Biochemist: The target is a sortilin N-terminal domain-containing protein from Bacillaceae.

Its sequence is: MIKKISSFFLISILLTACSQGENEQTTNKDSELYNEVKGEKIEHIHGIGYAGNKNELYLASHDGLLRFSNEKWFKITENKHDYMGFQATDEGFYSSGHPEHGSDLKNPLGIIKSSDAGKTMDKLAFYGETDFHYLAAGYKSHMIYVINESANSSLNSGFYYSKDEGENWTQGKTQGLSFNNIGNIATHPTKANIVGIATDQGLYISNDHGDSFSLASQPQPVTSVEFREKSLLYFTLKGDKVSLYRQELSNEKEETIPLPNEVNRQNPVMYISSHAEKEEVMTVVTYENDIYQTKDNGQSWTTLVSKGKIQS

The starting minibinder is: MLLDLDDFDVIVFKEKRYQIDDERTGQRYYIDVPPLIVRDPDGRTRYATLSILRREDGGDLRPLATVFRLND

Backbone model:
């Protein structure tokens, strides 16, 4: 009657082994499309975001997508397209750009969608016609905004939006917008009517899908903007000083988020990505291809990439 | 007015690149036209154009020509 204790010990060991096996199988197909990379140099970053997921950060580079997950970098093994105007959504990403050299795809891509981390693409609009350098997509709304820089088969130059993944396009009137240079455009994750333009004359915001714009910052250079549900982030320069601001959408009150000293006027923030659920988690990409991530609202920053070189 | 690029403090807003393919040979070229502003040696903000023509050679990008001028 004394050997009943050995049976309970074996059950505990089996439960531990089962939990490890389940975690490994959930990523097998995605890990075959992506291989871990260390010390690799990333060139010409064109966008960053949580494409189709909550925890994996995707990066568009000149020679394909990278993924940052569990403190490791991974690179796509095929379909190494040069995605321009890369925009993450909750279902995947929209993008423009150019196909990998030697591909049988038309060039440029127009607007495409991927829901499988770049394994396949849906051709949505202007396939073979236009590379959009300025493209914004709502993370959950899936509203698409573009600045069309030259006429194509159906659009003149101008500001346009689509509610239906490029089937129909409406031109925005852009009243009140004034600039010489644009950094990027961005749109609210859920409110499709809200769009912002980072310009050398300041941050402009529309609440009517681009028919009218108002200045939402001091009239000073803004290189980048990222919307959140209740706030936005924008990077700006005043003289020799640089600032990353968080601005509340309801009242335009703002506060500074501290940045690494390596971020300066010659090395400005070009892209900002917020974590979809954890607002204290932010990632910034600089002109010199640095990537910094904070998990504490800018109180500390981790260098993920330095001058294009992966740090892991 | 043509000035040395090294005399200017350049602020880039976006990397913007056009791709041009020669249909006969398949030779790929790029034109980089980054939106930017500059601060001249006198500390004044100026608008400028920078254009860099590059040729793709075996996966490398070879600069062929650079134009930098003030937009006065």
């Amino acid at each position: 009657m004394i050997k009943k204790i050995s049976s309970f010990f074996l059950i505990s060991i089996l439960l531990t082994a089962c939990s490890q096996g389940e975690n490994e199988q959930t990523t097998n197909k995605d890990s075959e499309l992506y291989n871990e990379v260390k010390g690799e140099k990333i060139e010409h970053i064109h966008g960053i975001g949580y494409a189709g997921n909550k925890n994996e950060l995707y990066l568009a580079s000149h020679d394909g997508l990278l993924r940052f997950s569990n403190e490791k970098w991974f690179k796509i093994t095929e379909n190494k397209h040069d995605y321009m105007g890369f925009q993450a959504t909750d279902e995947g990403f929209y993008s423009s750009g150019h196909p990998e050299h030697g591909s049988d795809l038309k060039n440029p891509l127009g607007i495409i969608k991927s829901s499988d981390a770049g394994k396949t693409m849906d051709k949505l609009a202007f396939y073979g016609e236009t590379d959009f350098h300025y493209l914004a997509a709502g993370y959950k709304s899936h509203m698409i905004y573009v600045i069309n820089e030259s006429a194509n088969s159906s659009l003149n130059s101008g500001f346009y939006y689509s509610k239906d993944e490029g089937e129909n396009w409406t031109q925005g009137k852009t009243q009140g917008l004034s600039f010489n240079n644009i950094g990027n455009i961005a749109t609210h994750p859920t409110k499709a009517n809200i769009v912002g333009i980072a310009t050398d004359q300041g941050l402009y915001i529309s609440n009517d899908h681009g028919d009218s714009f108002s200045l939402a910052s001091q009239p000073q250079p803004v290189t980048s903007v990222e919307f959140r549900e209740k706030s936005l982030l924008y990077f700006t320069l005043k003289g020799d000083k640089v600032s990353l601001y968080r601005q509340e959408l309801s009242n335009e009150k703002e506060e500074t988020i501290p940045l690494p000293n390596e971020v300066n006027r010659q090395n400005p923030v070009m892209y900002i990505s917020s974590h979809a659920e954890k607002e204290e988690v932010m990632t910034v990409v600089t002109y010199e291809n640095d990537i910094y991530q904070t998990k504490d609202n800018g109180q500390s920053w981790t260098t993920l990439v330095s001058k294009g070189k992966i740090q892991s | 007015m043509l000035l040395d690029l090294d005399d200017f403090d350049v602020i880039v807003f976006k990397e913007k690149r056009y791709q041009i393919d020669d249909e006969r040979t398949g030779q790929r070229y790029y034109i980089d036209v980054p939106p930017l502003i500059v601060r001249d040696p006198d500390g004044r903000t100026r608008y400028a154009t920078l254009s860099i023509l590059r040729r793709e050679d075996g996966g490398d990008l070879r600069p062929l020509a650079t134009v930098f001028r003030l937009n006065d």

Structural biologist: All structures and binding effects here are computed rather than measured, so they may be mistaken.

Biochemist: What happens with K14M in a binder loop and R28F in strand 3?

Structural biologist: Predicted binding is greatly reduced, and no reliable bound arrangement emerges. In the starting design, our baseline, Lys14 lies against target His133 and Tyr134 and hydrogen-bonds to the His133 backbone, while Arg28 only grazes the target. Methionine cannot donate that bond, which may matter, but the two changes aren't separated.

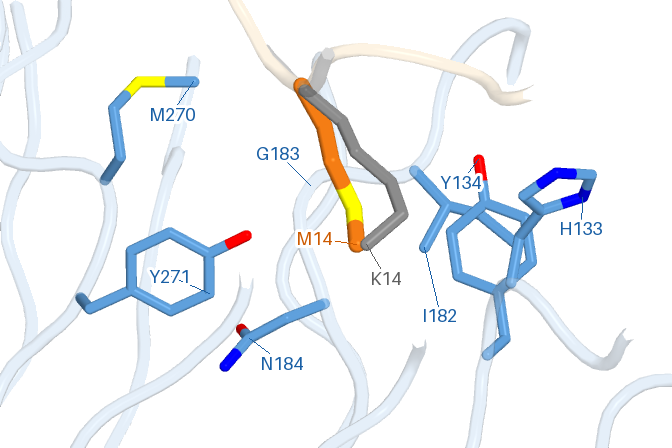
K14M is overlaid on the baseline pose near target His133 and Tyr134, with the old side chain gray, the new orange and target residues blue. Only one of the repeated predictions is pictured each time, with dashes for its possible hydrogen bonds; a bond that most other predictions lack is treated as absent in the text.

Biochemist: And F13M, in the same loop?

Structural biologist: That improves predicted binding. Phenylalanine contacts target Gly183, Asp200 and Pro221 through Thr223. Methionine keeps Gly183 and Asp200 but trades the others for Asn181 and Thr199, and binder Lys14 now reaches Gly183 too. A flexible chain may fit this site better than a rigid ring. This variant becomes the baseline.

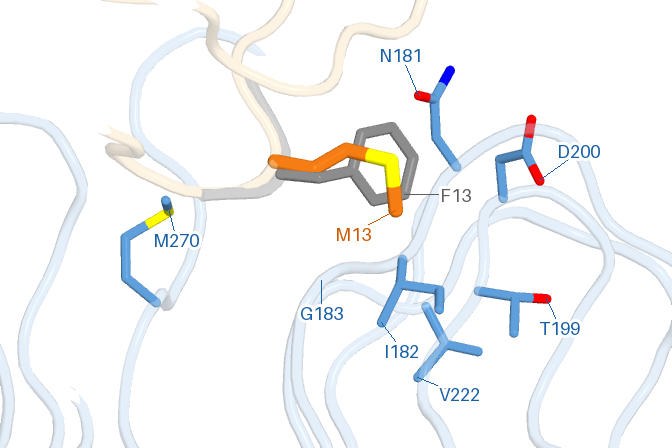
F13M is shown with target Asn181, Gly183, Thr199 and Asp200.

Biochemist: What about K16R in that loop, with L36N in strand 4?

Structural biologist: Predicted binding is sharply reduced, with no dependable placement of the binder. Its Lys16 normally rests on target His133 and Tyr134 and forms a salt bridge with Glu149, while its Leu36 makes a backbone hydrogen bond to target Asn181. Arginine keeps the charge but alters the shape, and asparagine adds polarity, so either could contribute.

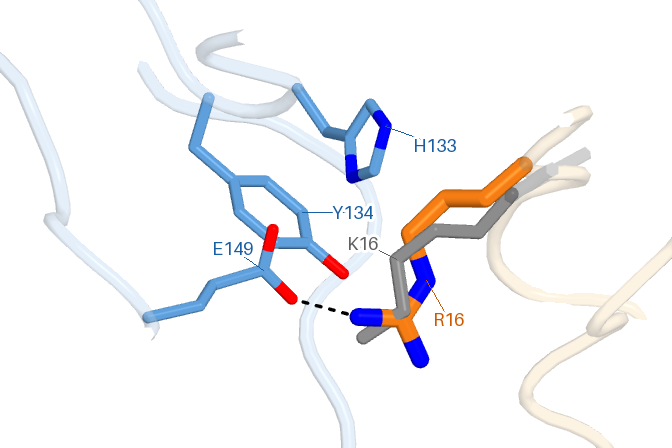
K16R appears beside target His133, Tyr134 and Glu149.

Biochemist: How does L36N fare alone?

Structural biologist: It also greatly reduces predicted binding and leaves the pose uncertain, so the previous variant says little about Arg16. The bond to target Asn181 uses backbone atoms that asparagine also has, so that contact doesn't explain the loss. Perhaps leucine helps hold the binder's strand in shape.

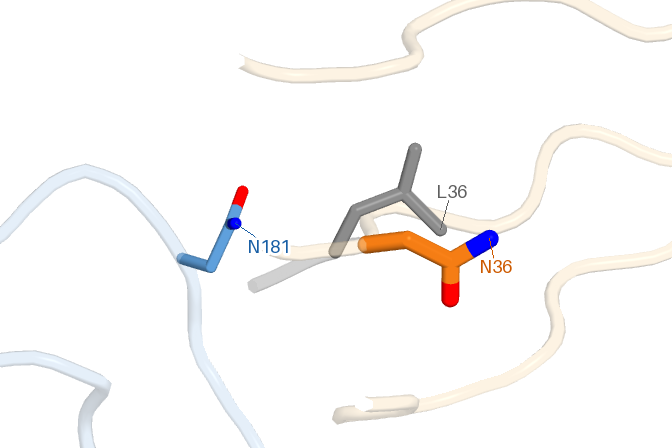
L36N is shown with target Asn181.

Biochemist: Suppose we combine V12M in strand 1 with the loop change Y47F?

Structural biologist: Predicted binding is much reduced, and the complex cannot be modelled with confidence. In the baseline, Val12 touches target Tyr287, and Tyr47 leans on and hydrogen-bonds to target Asn180. Methionine's length or the missing tyrosine hydroxyl could be responsible.

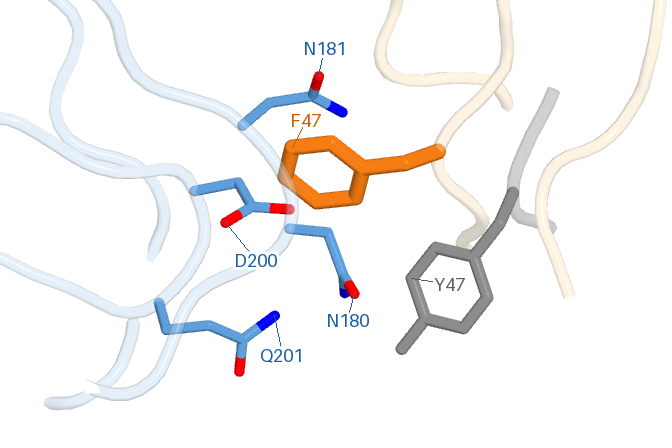
Y47F is laid onto the baseline pose near target Asn180 and Gln201.

Biochemist: Back at binder position 13, what does M13L do?

Structural biologist: It reduces predicted binding by a large margin. Leucine retains target Asn181 and Asp200 but loses Gly183 and Thr199. The binder shifts, and new hydrogen bonds from its Arg17 and Asp21 to target His44 and Asn107, respectively, don't compensate. I infer that methionine's unbranched shape matters beyond its hydrophobicity.

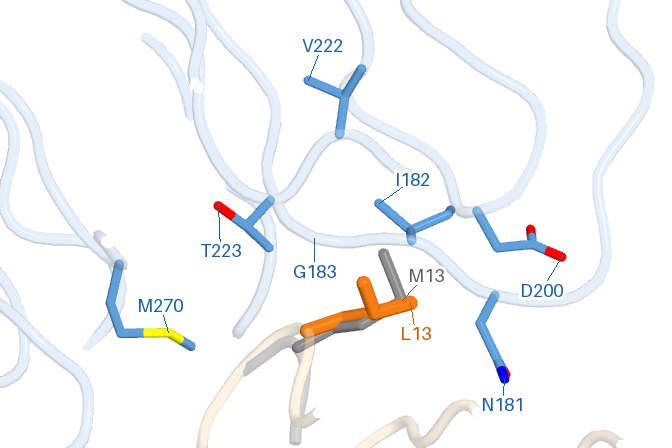
M13L sits among target Asn181, Gly183 and Asp200.

Biochemist: And Y18D, in strand 2?

Structural biologist: Predicted binding is reduced. Tyrosine lies against target His133, whereas aspartate hydrogen-bonds to target His98 and brings its negative charge near Asp131, probably causing repulsion. The binder also moves, and its Lys16 loses contact with target Tyr134.

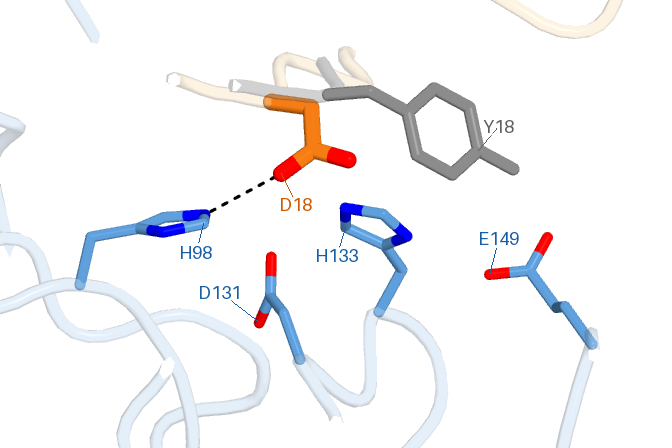
Y18D is drawn with target His98, Asp131 and His133.

Biochemist: What comes of Y47K?

Structural biologist: A large reduction in predicted binding, without a trustworthy pose. A flexible, charged chain replaces the ring that meets target Asn180. Lysine can donate hydrogen bonds too, so tyrosine's shape may be part of what this site needs.

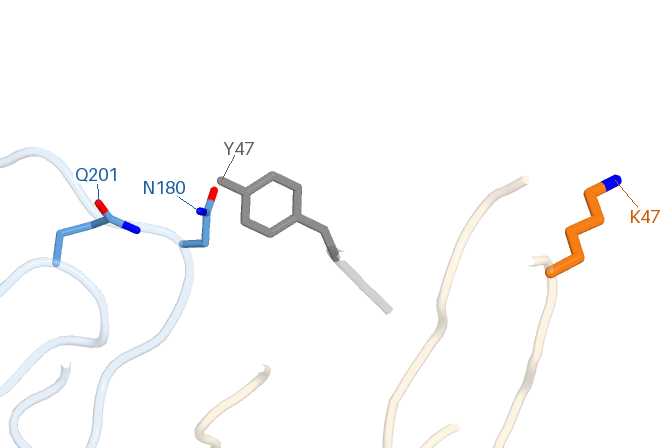
Y47K is superimposed on the baseline pose beside target Asn180 and Gln201.

Biochemist: How about Y18Q?

Structural biologist: This change reduces predicted binding. Glutamine only brushes target His133, and binder Lys16 again loses target Tyr134, despite contacts gained elsewhere. Since glutamine is neutral, repulsion cannot explain both variants at this position. Loss of the aromatic ring is the likelier common cause.

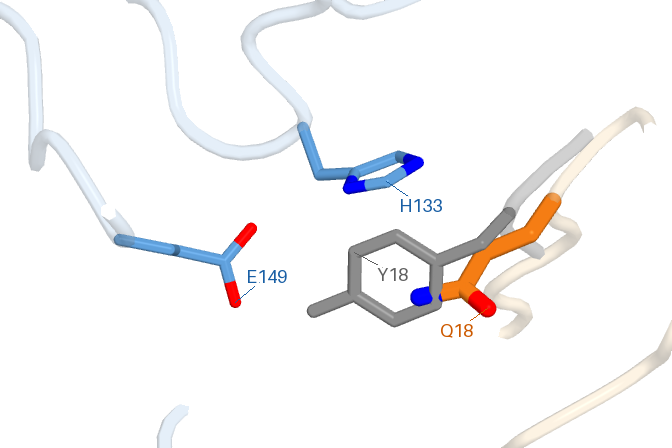
Y18Q appears with target His133 and Glu149.

Biochemist: What if strand 4 takes both L36E and R39Q?

Structural biologist: Predicted binding is heavily reduced, and the binder's position becomes unclear. Replacing its Arg39 removes a positive charge near target Arg265, which might seem helpful. But Leu36, whose backbone bonds to target Asn181, again turns polar. That fits the L36N result, though R39Q could share the blame.

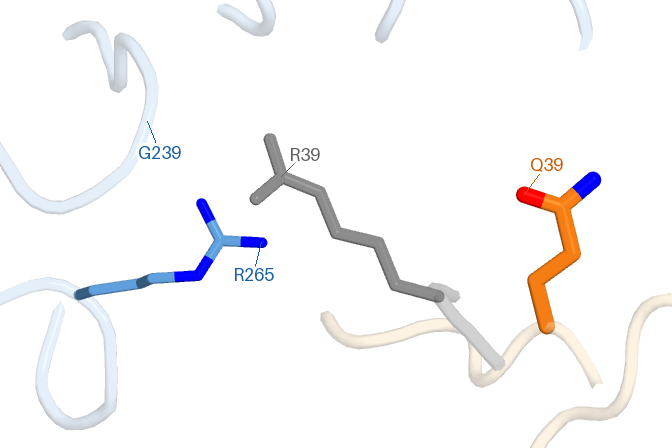
R39Q is overlaid on the baseline pose near target Gly239 and Arg265.

Biochemist: And K14L together with I37F, in strand 4?

Structural biologist: The pair strongly reduces predicted binding, leaving no convincing complex. Leucine lacks the amino group with which lysine can bond to the target's His133 backbone, and phenylalanine may crowd target Pro221, where binder Ile37 rests. Neither effect is isolated.

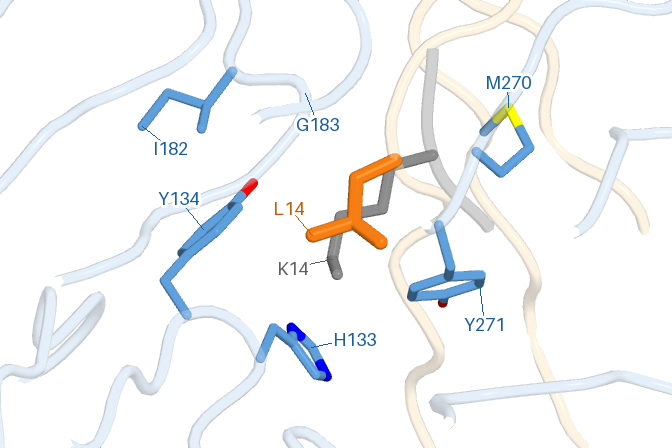
K14L is shown near target His133, Tyr134 and Gly183.

Biochemist: What do I11V in strand 1 and D32E in strand 3 give?

Structural biologist: Improved predicted binding. The smaller valine keeps isoleucine's contacts with target Leu237 and Arg265, and binder residue 32 has no persistent target contact either way. Elsewhere, binder Arg17 gains hydrogen bonds to target His46 and His62, although binder Asp9 approaches the similarly charged target Asp240. The binder may settle a little differently, but I can't credit either change alone. Both join F13M in the baseline.

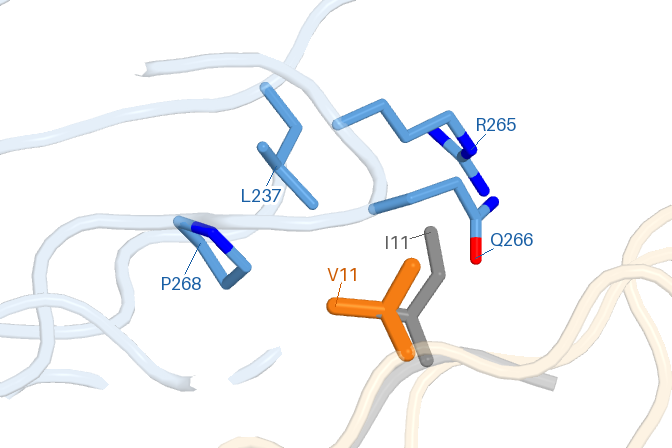
I11V is drawn beside target Leu237 and Arg265.

Biochemist: How does the loop change P34D compare?

Structural biologist: Predicted binding is greatly reduced, with no reliable pose. Binder Pro34 has no lasting contact with the target, so lost contacts don't explain this. Its rigidity may position the neighbouring Pro35 and Leu36, which meet target Asn181.

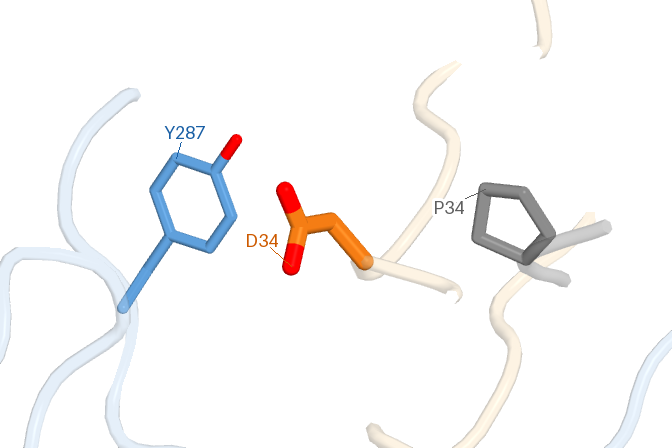
P34D is laid onto the baseline pose with target Tyr287.

Biochemist: And K16P?

Structural biologist: Here predicted binding is severely reduced, and the binder has no well-defined placement. Proline cannot form lysine's salt bridge with target Glu149 and lacks the long chain that lies along His133 and Tyr134. It may also distort the binder's loop.

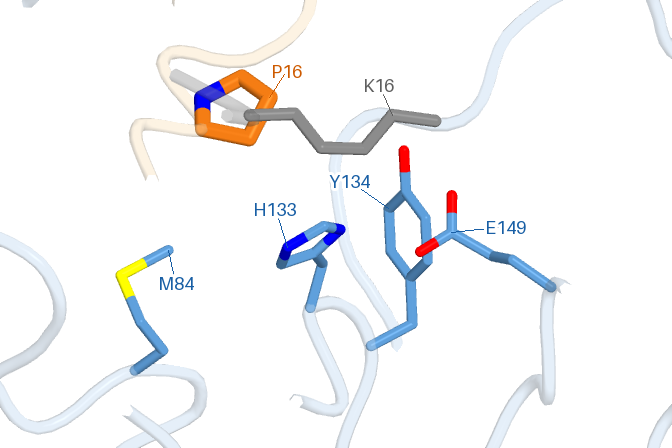
K16P appears with target His133, Tyr134 and Glu149.

Biochemist: What about the loop change E15R combined with P34D?

Structural biologist: Predicted binding is greatly reduced against the baseline. Binder Glu15 touches and hydrogen-bonds to target His44, whereas arginine lies against target Tyr287 and bonds to its backbone. Binder Asp34 just skims that tyrosine. Despite gains elsewhere, binder Asp9, Met13 and Lys14 lose their packing against target Arg265, Gly183 and His133, respectively. Since P34D is damaging alone, arginine's own effect is uncertain.

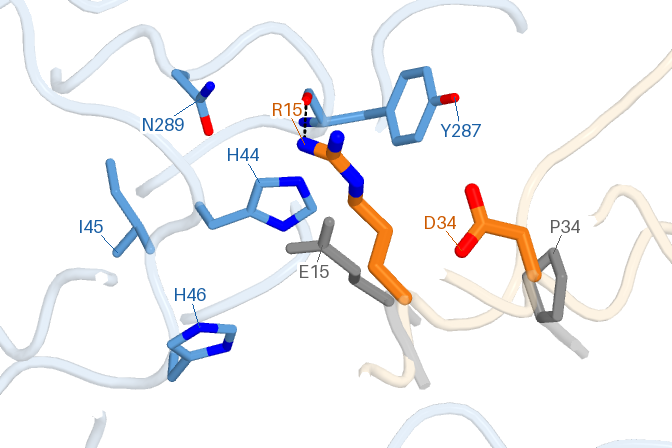
E15R and P34D are shown with target His44 and Tyr287.

Biochemist: Which design is best overall?

Structural biologist: The one carrying I11V, F13M and D32E, with a confidently modelled interface and predicted binding greatly improved over the start.

Its sequence is: MLLDLDDFDVVVMKEKRYQIDDERTGQRYYIEVPPLIVRDPDGRTRYATLSILRREDGGDLRPLATVFRLND

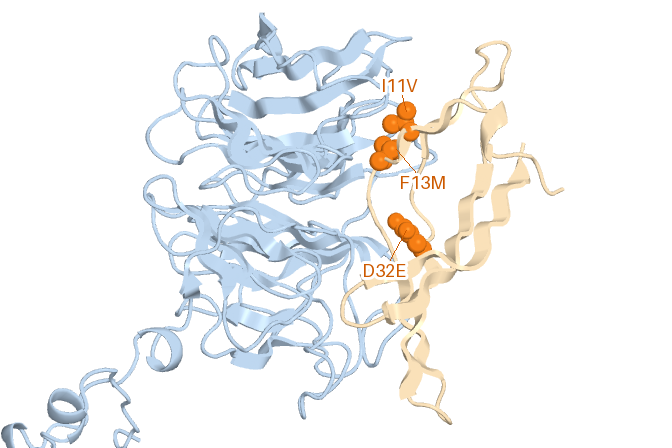
The final complex shows the target in pale blue and the binder in pale orange, with side chains changed from the start as orange spheres.

Biochemist: So what does this target want from a binder?

Structural biologist: The predictions favor flexible methionine at binder position 13, against target Gly183 and Thr199, over phenylalanine or leucine. Around target His133, they favor keeping binder Lys14 for its hydrogen bond, Lys16 for its salt bridge to target Glu149, and an aromatic ring at 18. They also favor Leu36 and Tyr47 by target Asn181 and Asn180, respectively, and Val11 by target Leu237 when paired with Glu32. Binder Glu15 and Arg17 supply hydrogen bonds to target histidines, though their importance, like that of Lys14, isn't isolated.

The predictions argue against polar replacements at binder position 36, aspartate or glutamine at 18, lysine at 47 and proline at 16. They also favor keeping Pro34, which appears to matter even without a steady contact with the target.